# Substitutions in a nanobody against a Legionella integrating conjugative element protein

The nanobody covers a surface of the target, an integrating conjugative element protein from Legionella, made up of an N-terminal strand, a leucine-bearing loop and a helix with both acidic and hydrophobic side chains.

Target sequence: MPVIEAAPYLESDQTQREKHTEHPDSEKFPLPVSSHIKAGPVTTHTMKQNLLSHPLFVVGDDALSRSWLKKHASQLQKLHAIGFVTNVATSTALHELIELAGLPLAPVDIDELAILCDASHYPFVYDVGVVWQ

Starting nanobody: QVQLVESGGGLVQAGGSLRLSCAASGSYPDNYAMGWYRQAPGKQRELVAAIKNEDNIFYADSVKGRFTISRDNAKNTVYLQMNSLKPGDTAVYYCNLFFLLGSRRVHYWGQGTQVTVSS

This is the structural model for those sequences.
Amino acid sequence: MPVIEAAPYLESDQTQREKHTEHPDSEKFPLPVSSHIKAGPVTTHTMKQNLLSHPLFVVGDDALSRSWLKKHASQLQKLHAIGFVTNVATSTALHELIELAGLPLAPVDIDELAILCDASHYPFVYDVGVVWQ
Amino acid sequence: QVQLVESGGGLVQAGGSLRLSCAASGSYPDNYAMGWYRQAPGKQRELVAAIKNEDNIFYADSVKGRFTISRDNAKNTVYLQMNSLKPGDTAVYYCNLFFLLGSRRVHYWGQGTQVTVSS
């Protein structure tokens, strides 16, 4: 059968995100999680075709992402952005990143999302057709 | 709905080449990508290569320099040129079309084509 039904990828934590902003919740994420994409610079750009998506952001367990979160956490919270983390090995690291963000973070392989956002690195935000760091 | 028609698999000796193709038809958002996953027996399916456009291409580390993904927009077809094939490349290769809808990843899969690399 050439047509295959959609599989949920990023939906499972939508409702949970708002309930678990202070610590890792009882819903364990399988760790470690890795991606081929790595931390690095992201040029601000407007996408030719917008994602049909709520604002989202991507970080990792690296010094750039941690510094970036400290700088942008208030902005991300005001956007109610959906947070993803990749290249994270331990629940301790995940907890630290959640505390920096002040938002839930879902650990995922982000390679596909980065392609769709025209991004070759993280951290970044997608918001209404614009990707920025 | 989306239909994906794959072709080009087969048996090849190590060091040889194959070219896979996948034609897409149907209805999907403008912001999407197409690519190839593979799955060897007893292993998890893995992303091999994906393309959105010429400036947005992904390759898994294990295939960089050997595989090339390309797209013919007029035919809505993607190609995977697989060179310098190794026995470890043996797998079922699945064409995939994917996009986001809300925060959901949506995938459409082809039926798969076997690639077997003999030593």

Residues are numbered sequentially along each chain, not by an antibody scheme. At the start, the binder's CDR1 lies against target Gln49 and Leu51, CDR2 meets target Ile115 and Asp118, and CDR3 spans strand, loop and helix. All structures and outcomes here are computed, and none has been checked by experiment. Each trial makes a substitution in the working design, the best so far, and is compared with it.

## Phenylalanine 58 to histidine

This CDR2 substitution reduces predicted binding. Phe58 rests against target His36, Asp111 and Ile115, whereas histidine reaches only Ile115 and the binder shifts. The smaller, more polar ring probably covers this patch less well.

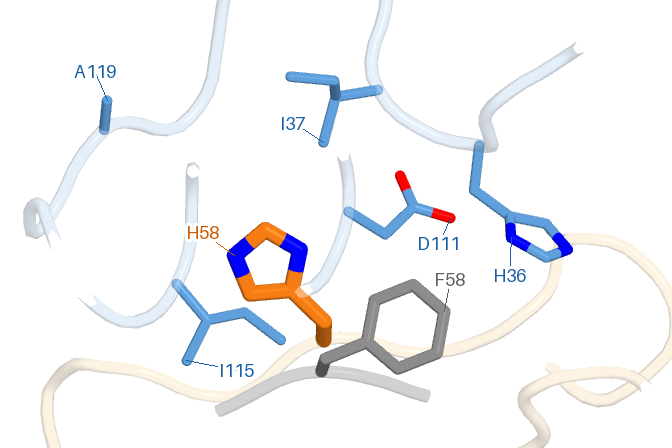
Phenylalanine 58 to histidine, with the old side chain gray, the new one orange and target residues, including His36, Asp111 and Ile115, blue. The close-ups each come from a single predicted structure, whose polar contacts are dashed; the text follows the consensus of the predictions, so the two can differ.

## Histidine 107 to lysine

Predicted binding is essentially unchanged by lysine at this CDR3 position. A hydrogen bond to target Glu112 becomes a salt bridge, and the backbone pairs with target Glu5. Losses elsewhere, including binder Lys52's packing against target Ile115, may offset these gains. His107 stays.

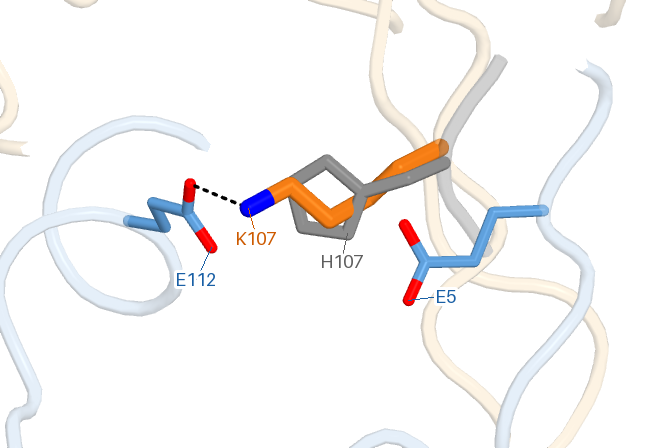
Histidine 107 to lysine, beside target Glu5 and Glu112.

## Lysine 52 to asparagine

The variant is expected to be a much weaker binder. In CDR2, Lys52 lies against target Ile115, hydrogen-bonds to the Leu116 backbone and forms a salt bridge with Asp118. Asparagine bonds only to the Ile115 backbone in a shifted pose, suggesting that lysine's reach and charge matter.

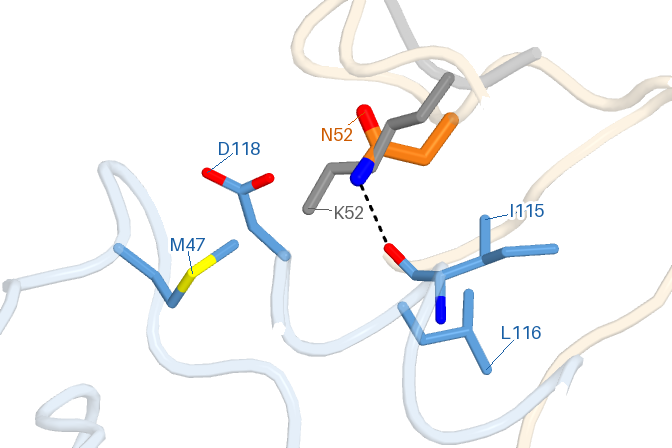
Lysine 52 to asparagine, near target Ile115, Leu116 and Asp118.

## Asparagine 31 to histidine

The modelled interaction gets weaker with this CDR1 substitution. Asn31 hydrogen-bonds to the target backbone at Gln49 and Leu116 and touches Gln49 and Leu51. Histidine keeps only the Leu51 contact and the binder moves, perhaps because a ring cannot fit where the compact amide does.

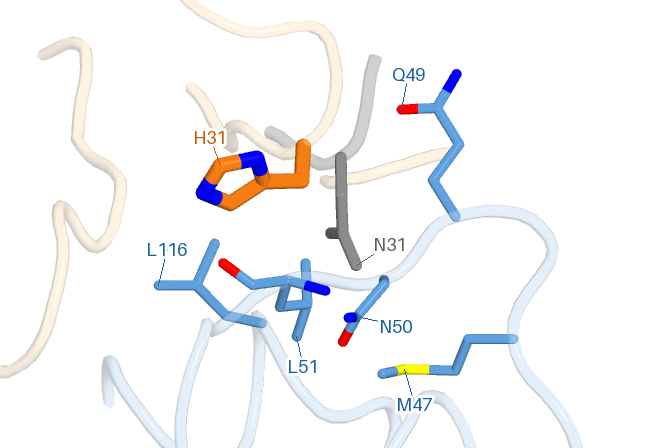
Asparagine 31 to histidine, among target Gln49, Leu51 and Leu116.

## Asparagine 56 to glycine

Removing this CDR2 side chain is computed to be neutral, and the substitution is not kept. The hydrogen bond to target Asp118 disappears, while binder Lys52 settles against target Leu116 as the pose adjusts. The lost bond appears dispensable.

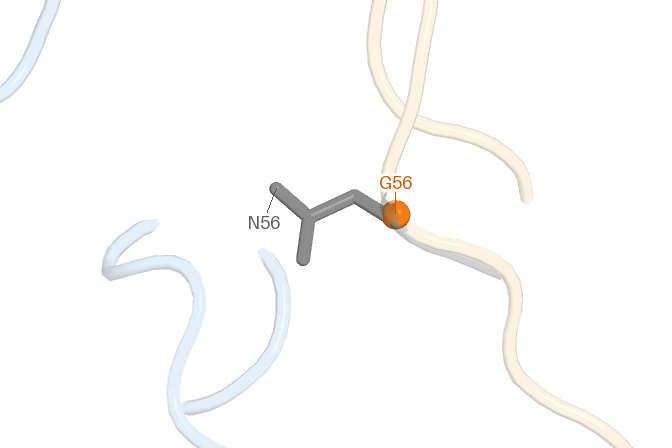
Asparagine 56 to glycine, with the old binder superimposed on the new pose.

## Serine 103 to histidine

The modelled interaction is about as strong as before, so serine remains. Ser103, in CDR3, only grazes target Ile82, while histidine contacts Leu10 and Ile82. The cost of burying a polar ring among these hydrophobic residues may cancel the added packing.

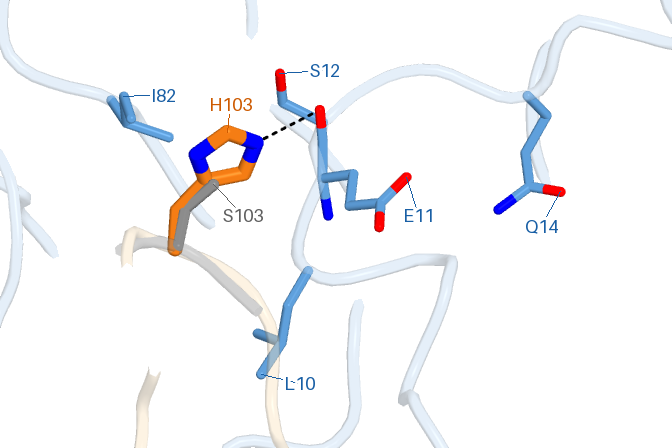
Serine 103 to histidine, near target Leu10 and Ile82.

## Phenylalanine 98 to arginine

Arginine here is predicted to destabilize the complex severely. Phe98, in CDR3, sits against Glu112 and Leu116 of the target helix. The variant cannot be placed reliably, so its contacts are unknown, but a flexible, charged chain is plausibly a poor replacement for a flat hydrophobic ring.

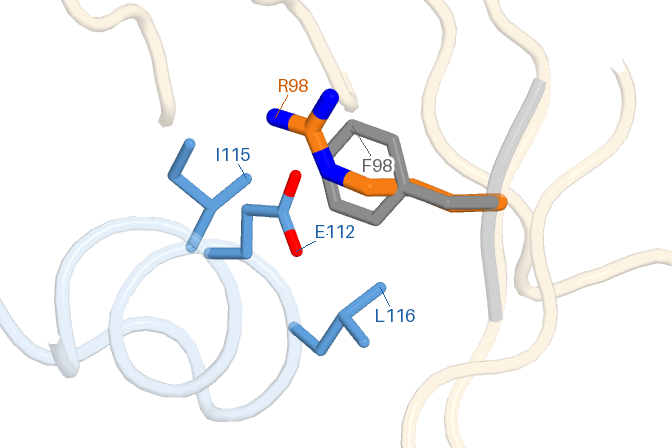
Phenylalanine 98 to arginine, with the variant overlaid on the earlier pose beside target Glu112, Ile115 and Leu116.

## Glycine 102 to asparagine

This CDR3 substitution leaves predicted binding about the same and is not adopted. Glycine's backbone hydrogen bonds to target Leu52 and Ser53 are lost, and asparagine finds no lasting partner. As the binder moves, its Leu100 gains contact with target Leu52 and Leu116, which may compensate.

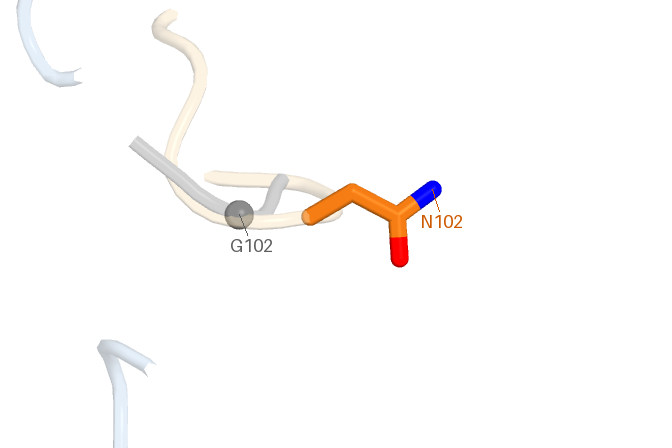
Glycine 102 to asparagine, with the old binder aligned to the new pose.

## Tyrosine 32 to glutamate

Glutamate at this CDR1 position is computed to be unfavorable. Either side chain merely brushes target Leu116, but binder Asn31 loses its bond to the Leu116 backbone, and binder Lys52 leaves target Ile115. The effect may be indirect, with tyrosine supporting its neighbors.

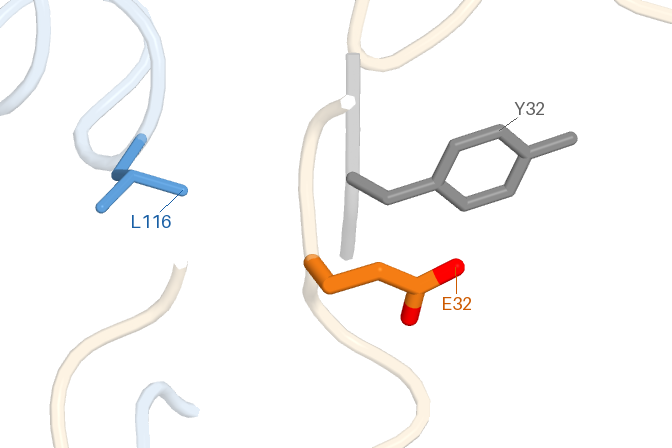
Tyrosine 32 to glutamate, beside target Leu116.

## Leucine 101 to histidine

Predicted binding holds steady, and the working design keeps leucine. Histidine gives up this CDR3 position's contact with target Leu52, while binder Leu100 picks up target Tyr9. The lost contact seems minor or easily replaced.

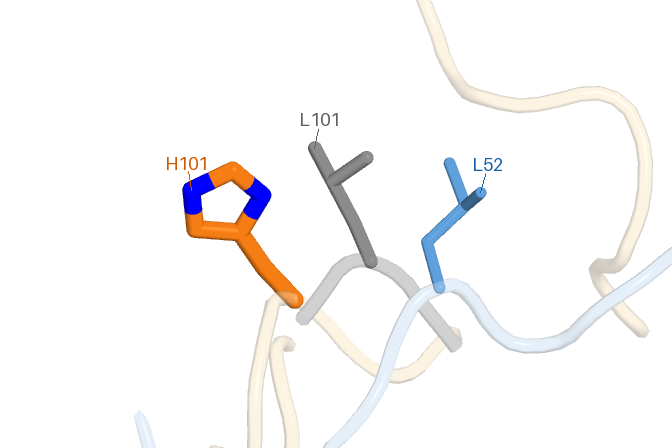
Leucine 101 to histidine, next to target Leu52.

## Arginine 105 to leucine

This CDR3 substitution is predicted to stabilize the complex and enters the working design. Arginine's salt bridge with target Glu112 gives way to leucine packing against the same residue, and binder His107 also loses its bond to Glu112. Exposed salt bridges compete with water and often contribute little, so nonpolar contact may be worth more here.

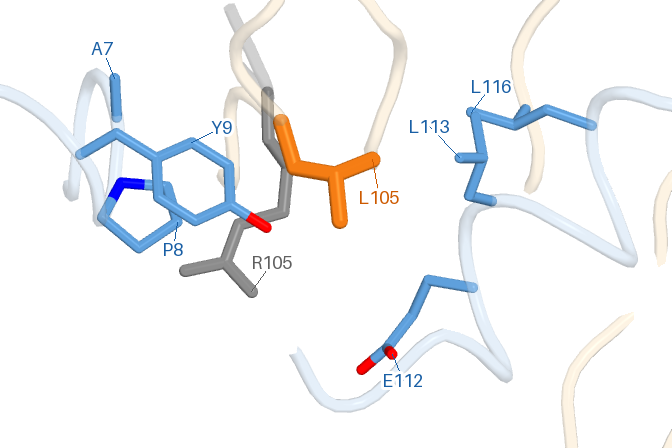
Arginine 105 to leucine, among target Tyr9, Glu112 and Leu113.

## Leucine 100 to valine

Against the new working design, predicted binding is reduced. Leu100, in CDR3, bridges target Leu51 in the loop and Leu113 in the helix, whereas valine touches Leu51 and Leu52. It appears too short to reach the helix.

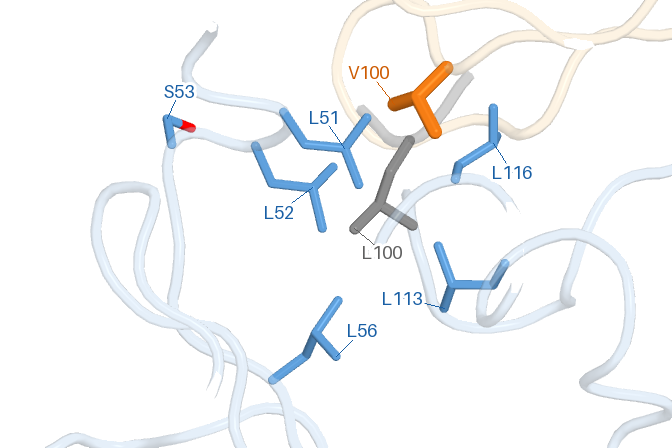
Leucine 100 to valine, near target Leu51, Leu52 and Leu113.

## Phenylalanine 98 to leucine

The modelled interaction gets much weaker. Where phenylalanine lies against target Glu112 and Leu116, leucine yields no dependable model of the complex. Taken with the arginine trial, this suggests that the ring's size and shape matter beyond hydrophobicity alone.

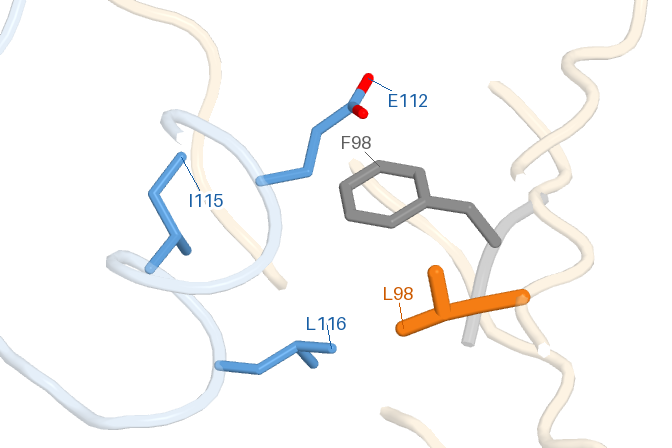
Phenylalanine 98 to leucine, with target Glu112, Ile115 and Leu116.

## Asparagine 31 to valine

With valine, the nanobody is expected to be a weaker binder. Packing against target Gln49 and Leu51 survives, but the hydrogen bonds to the target backbone vanish and the pose changes. Valine has no polar group to replace the amide, a likely reason for the decline.

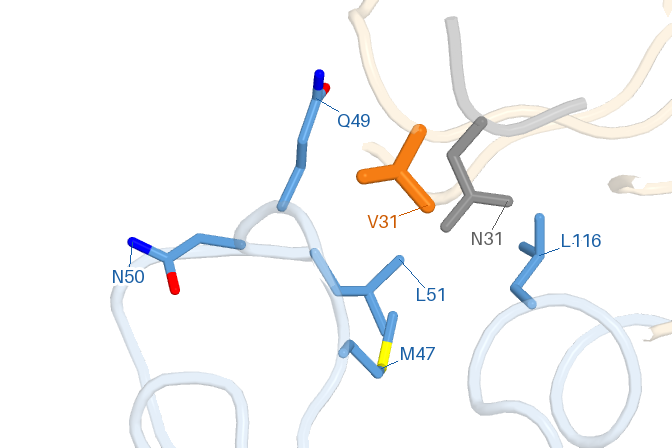
Asparagine 31 to valine, beside target Gln49, Leu51 and Leu116.

## Tyrosine 32 to aspartate

Predicted binding is sharply reduced. Contact with target Leu116 stays marginal and does not explain the drop, but the binder shifts, and its Pro29, Leu101 and Gly102 lose contacts with target Leu52. As with glutamate, removing the ring or adding negative charge may disturb the binding loops.

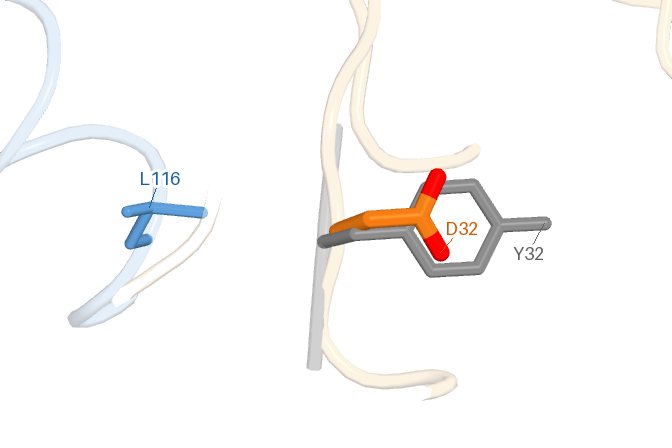
Tyrosine 32 to aspartate, near target Leu116.

## Asparagine 31 to tryptophan

This substitution is computed to be highly unfavorable. Tryptophan touches target Met47 and Leu51 and still bonds to the Leu116 backbone, but it loses Gln49, and the displaced binder gives up contacts with target Leu52. Together, the trials at this position suggest that compactness matters alongside hydrogen bonding.

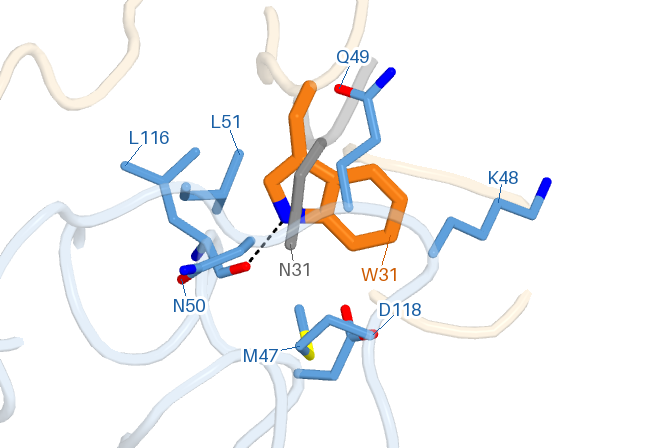
Asparagine 31 to tryptophan, among target Met47, Gln49, Leu51 and Leu116.

## Valine 106 to phenylalanine

Phenylalanine at this CDR3 position is predicted to destabilize the complex greatly. Val106 fits against Ala6 on the target strand, whereas the ring makes no stable contact. The binder shifts and its CDR1 loses contacts with target Gln49, probably because there is too little room beside the strand.

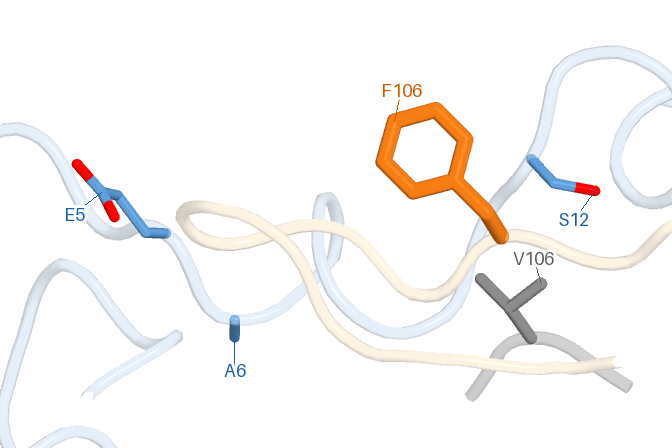
Valine 106 to phenylalanine, with target Glu5, Ala6 and Ser12.

## Serine 103 to leucine

Predicted binding is improved, and the substitution is carried forward. Serine touches only target Ile82, while leucine nestles among target Leu10, Leu52 and Ile82 and pairs its backbone with Tyr9. Histidine brought no gain in the earlier working design, so this patch seems to reward hydrophobicity more than size.

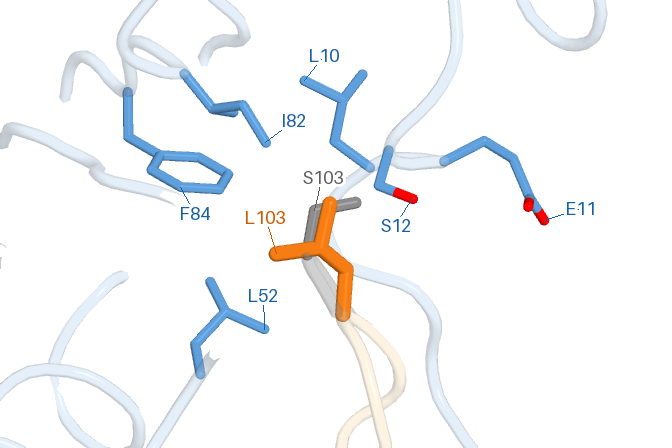
Serine 103 to leucine, among target Leu10, Leu52, Ile82 and Phe84.

## Arginine 105 to leucine with serine 103 to leucine

The best design overall carries these two substitutions and is expected to be a much stronger binder than the starting nanobody.

Final sequence: QVQLVESGGGLVQAGGSLRLSCAASGSYPDNYAMGWYRQAPGKQRELVAAIKNEDNIFYADSVKGRFTISRDNAKNTVYLQMNSLKPGDTAVYYCNLFFLLGLRLVHYWGQGTQVTVSS

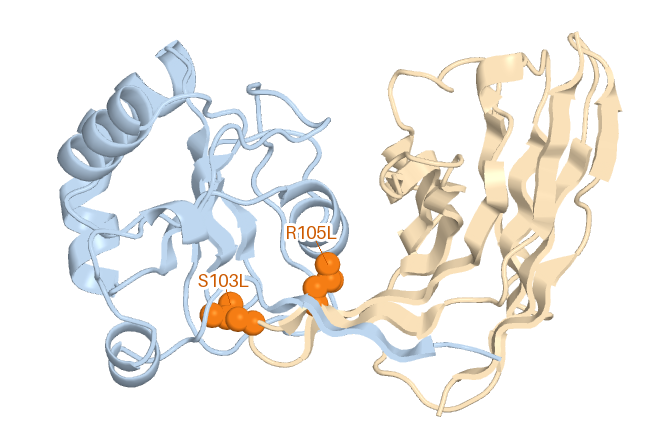
The final complex, with the target pale blue, the binder pale orange and the substituted Leu103 and Leu105 side chains as orange spheres.

In the confidently modelled final interface, binder Leu103, Leu105, His107 and Trp109 pair backbone to backbone with target Tyr9, Ala7, Glu5 and Val3, respectively. Along this stretch of the binder, the predictions favor leucine at 103 for the target's Leu10, Leu52 and Ile82 patch, leucine at 105 against target Tyr9 and Glu112, and a compact valine at 106.

Around the target helix and loop, they favor a binder with phenylalanine rings at 58 and 98, a long, positive lysine at 52 for target Asp118, leucine's reach at 100, and a small amide at 31 for the target's Leu116 backbone. Binder positions 56, 101, 102 and 107 tolerate the substitutions tried. The predictions argue against acidic replacements for binder Tyr32, bulky rings at 31 or 106, and giving up Phe98 or Lys52.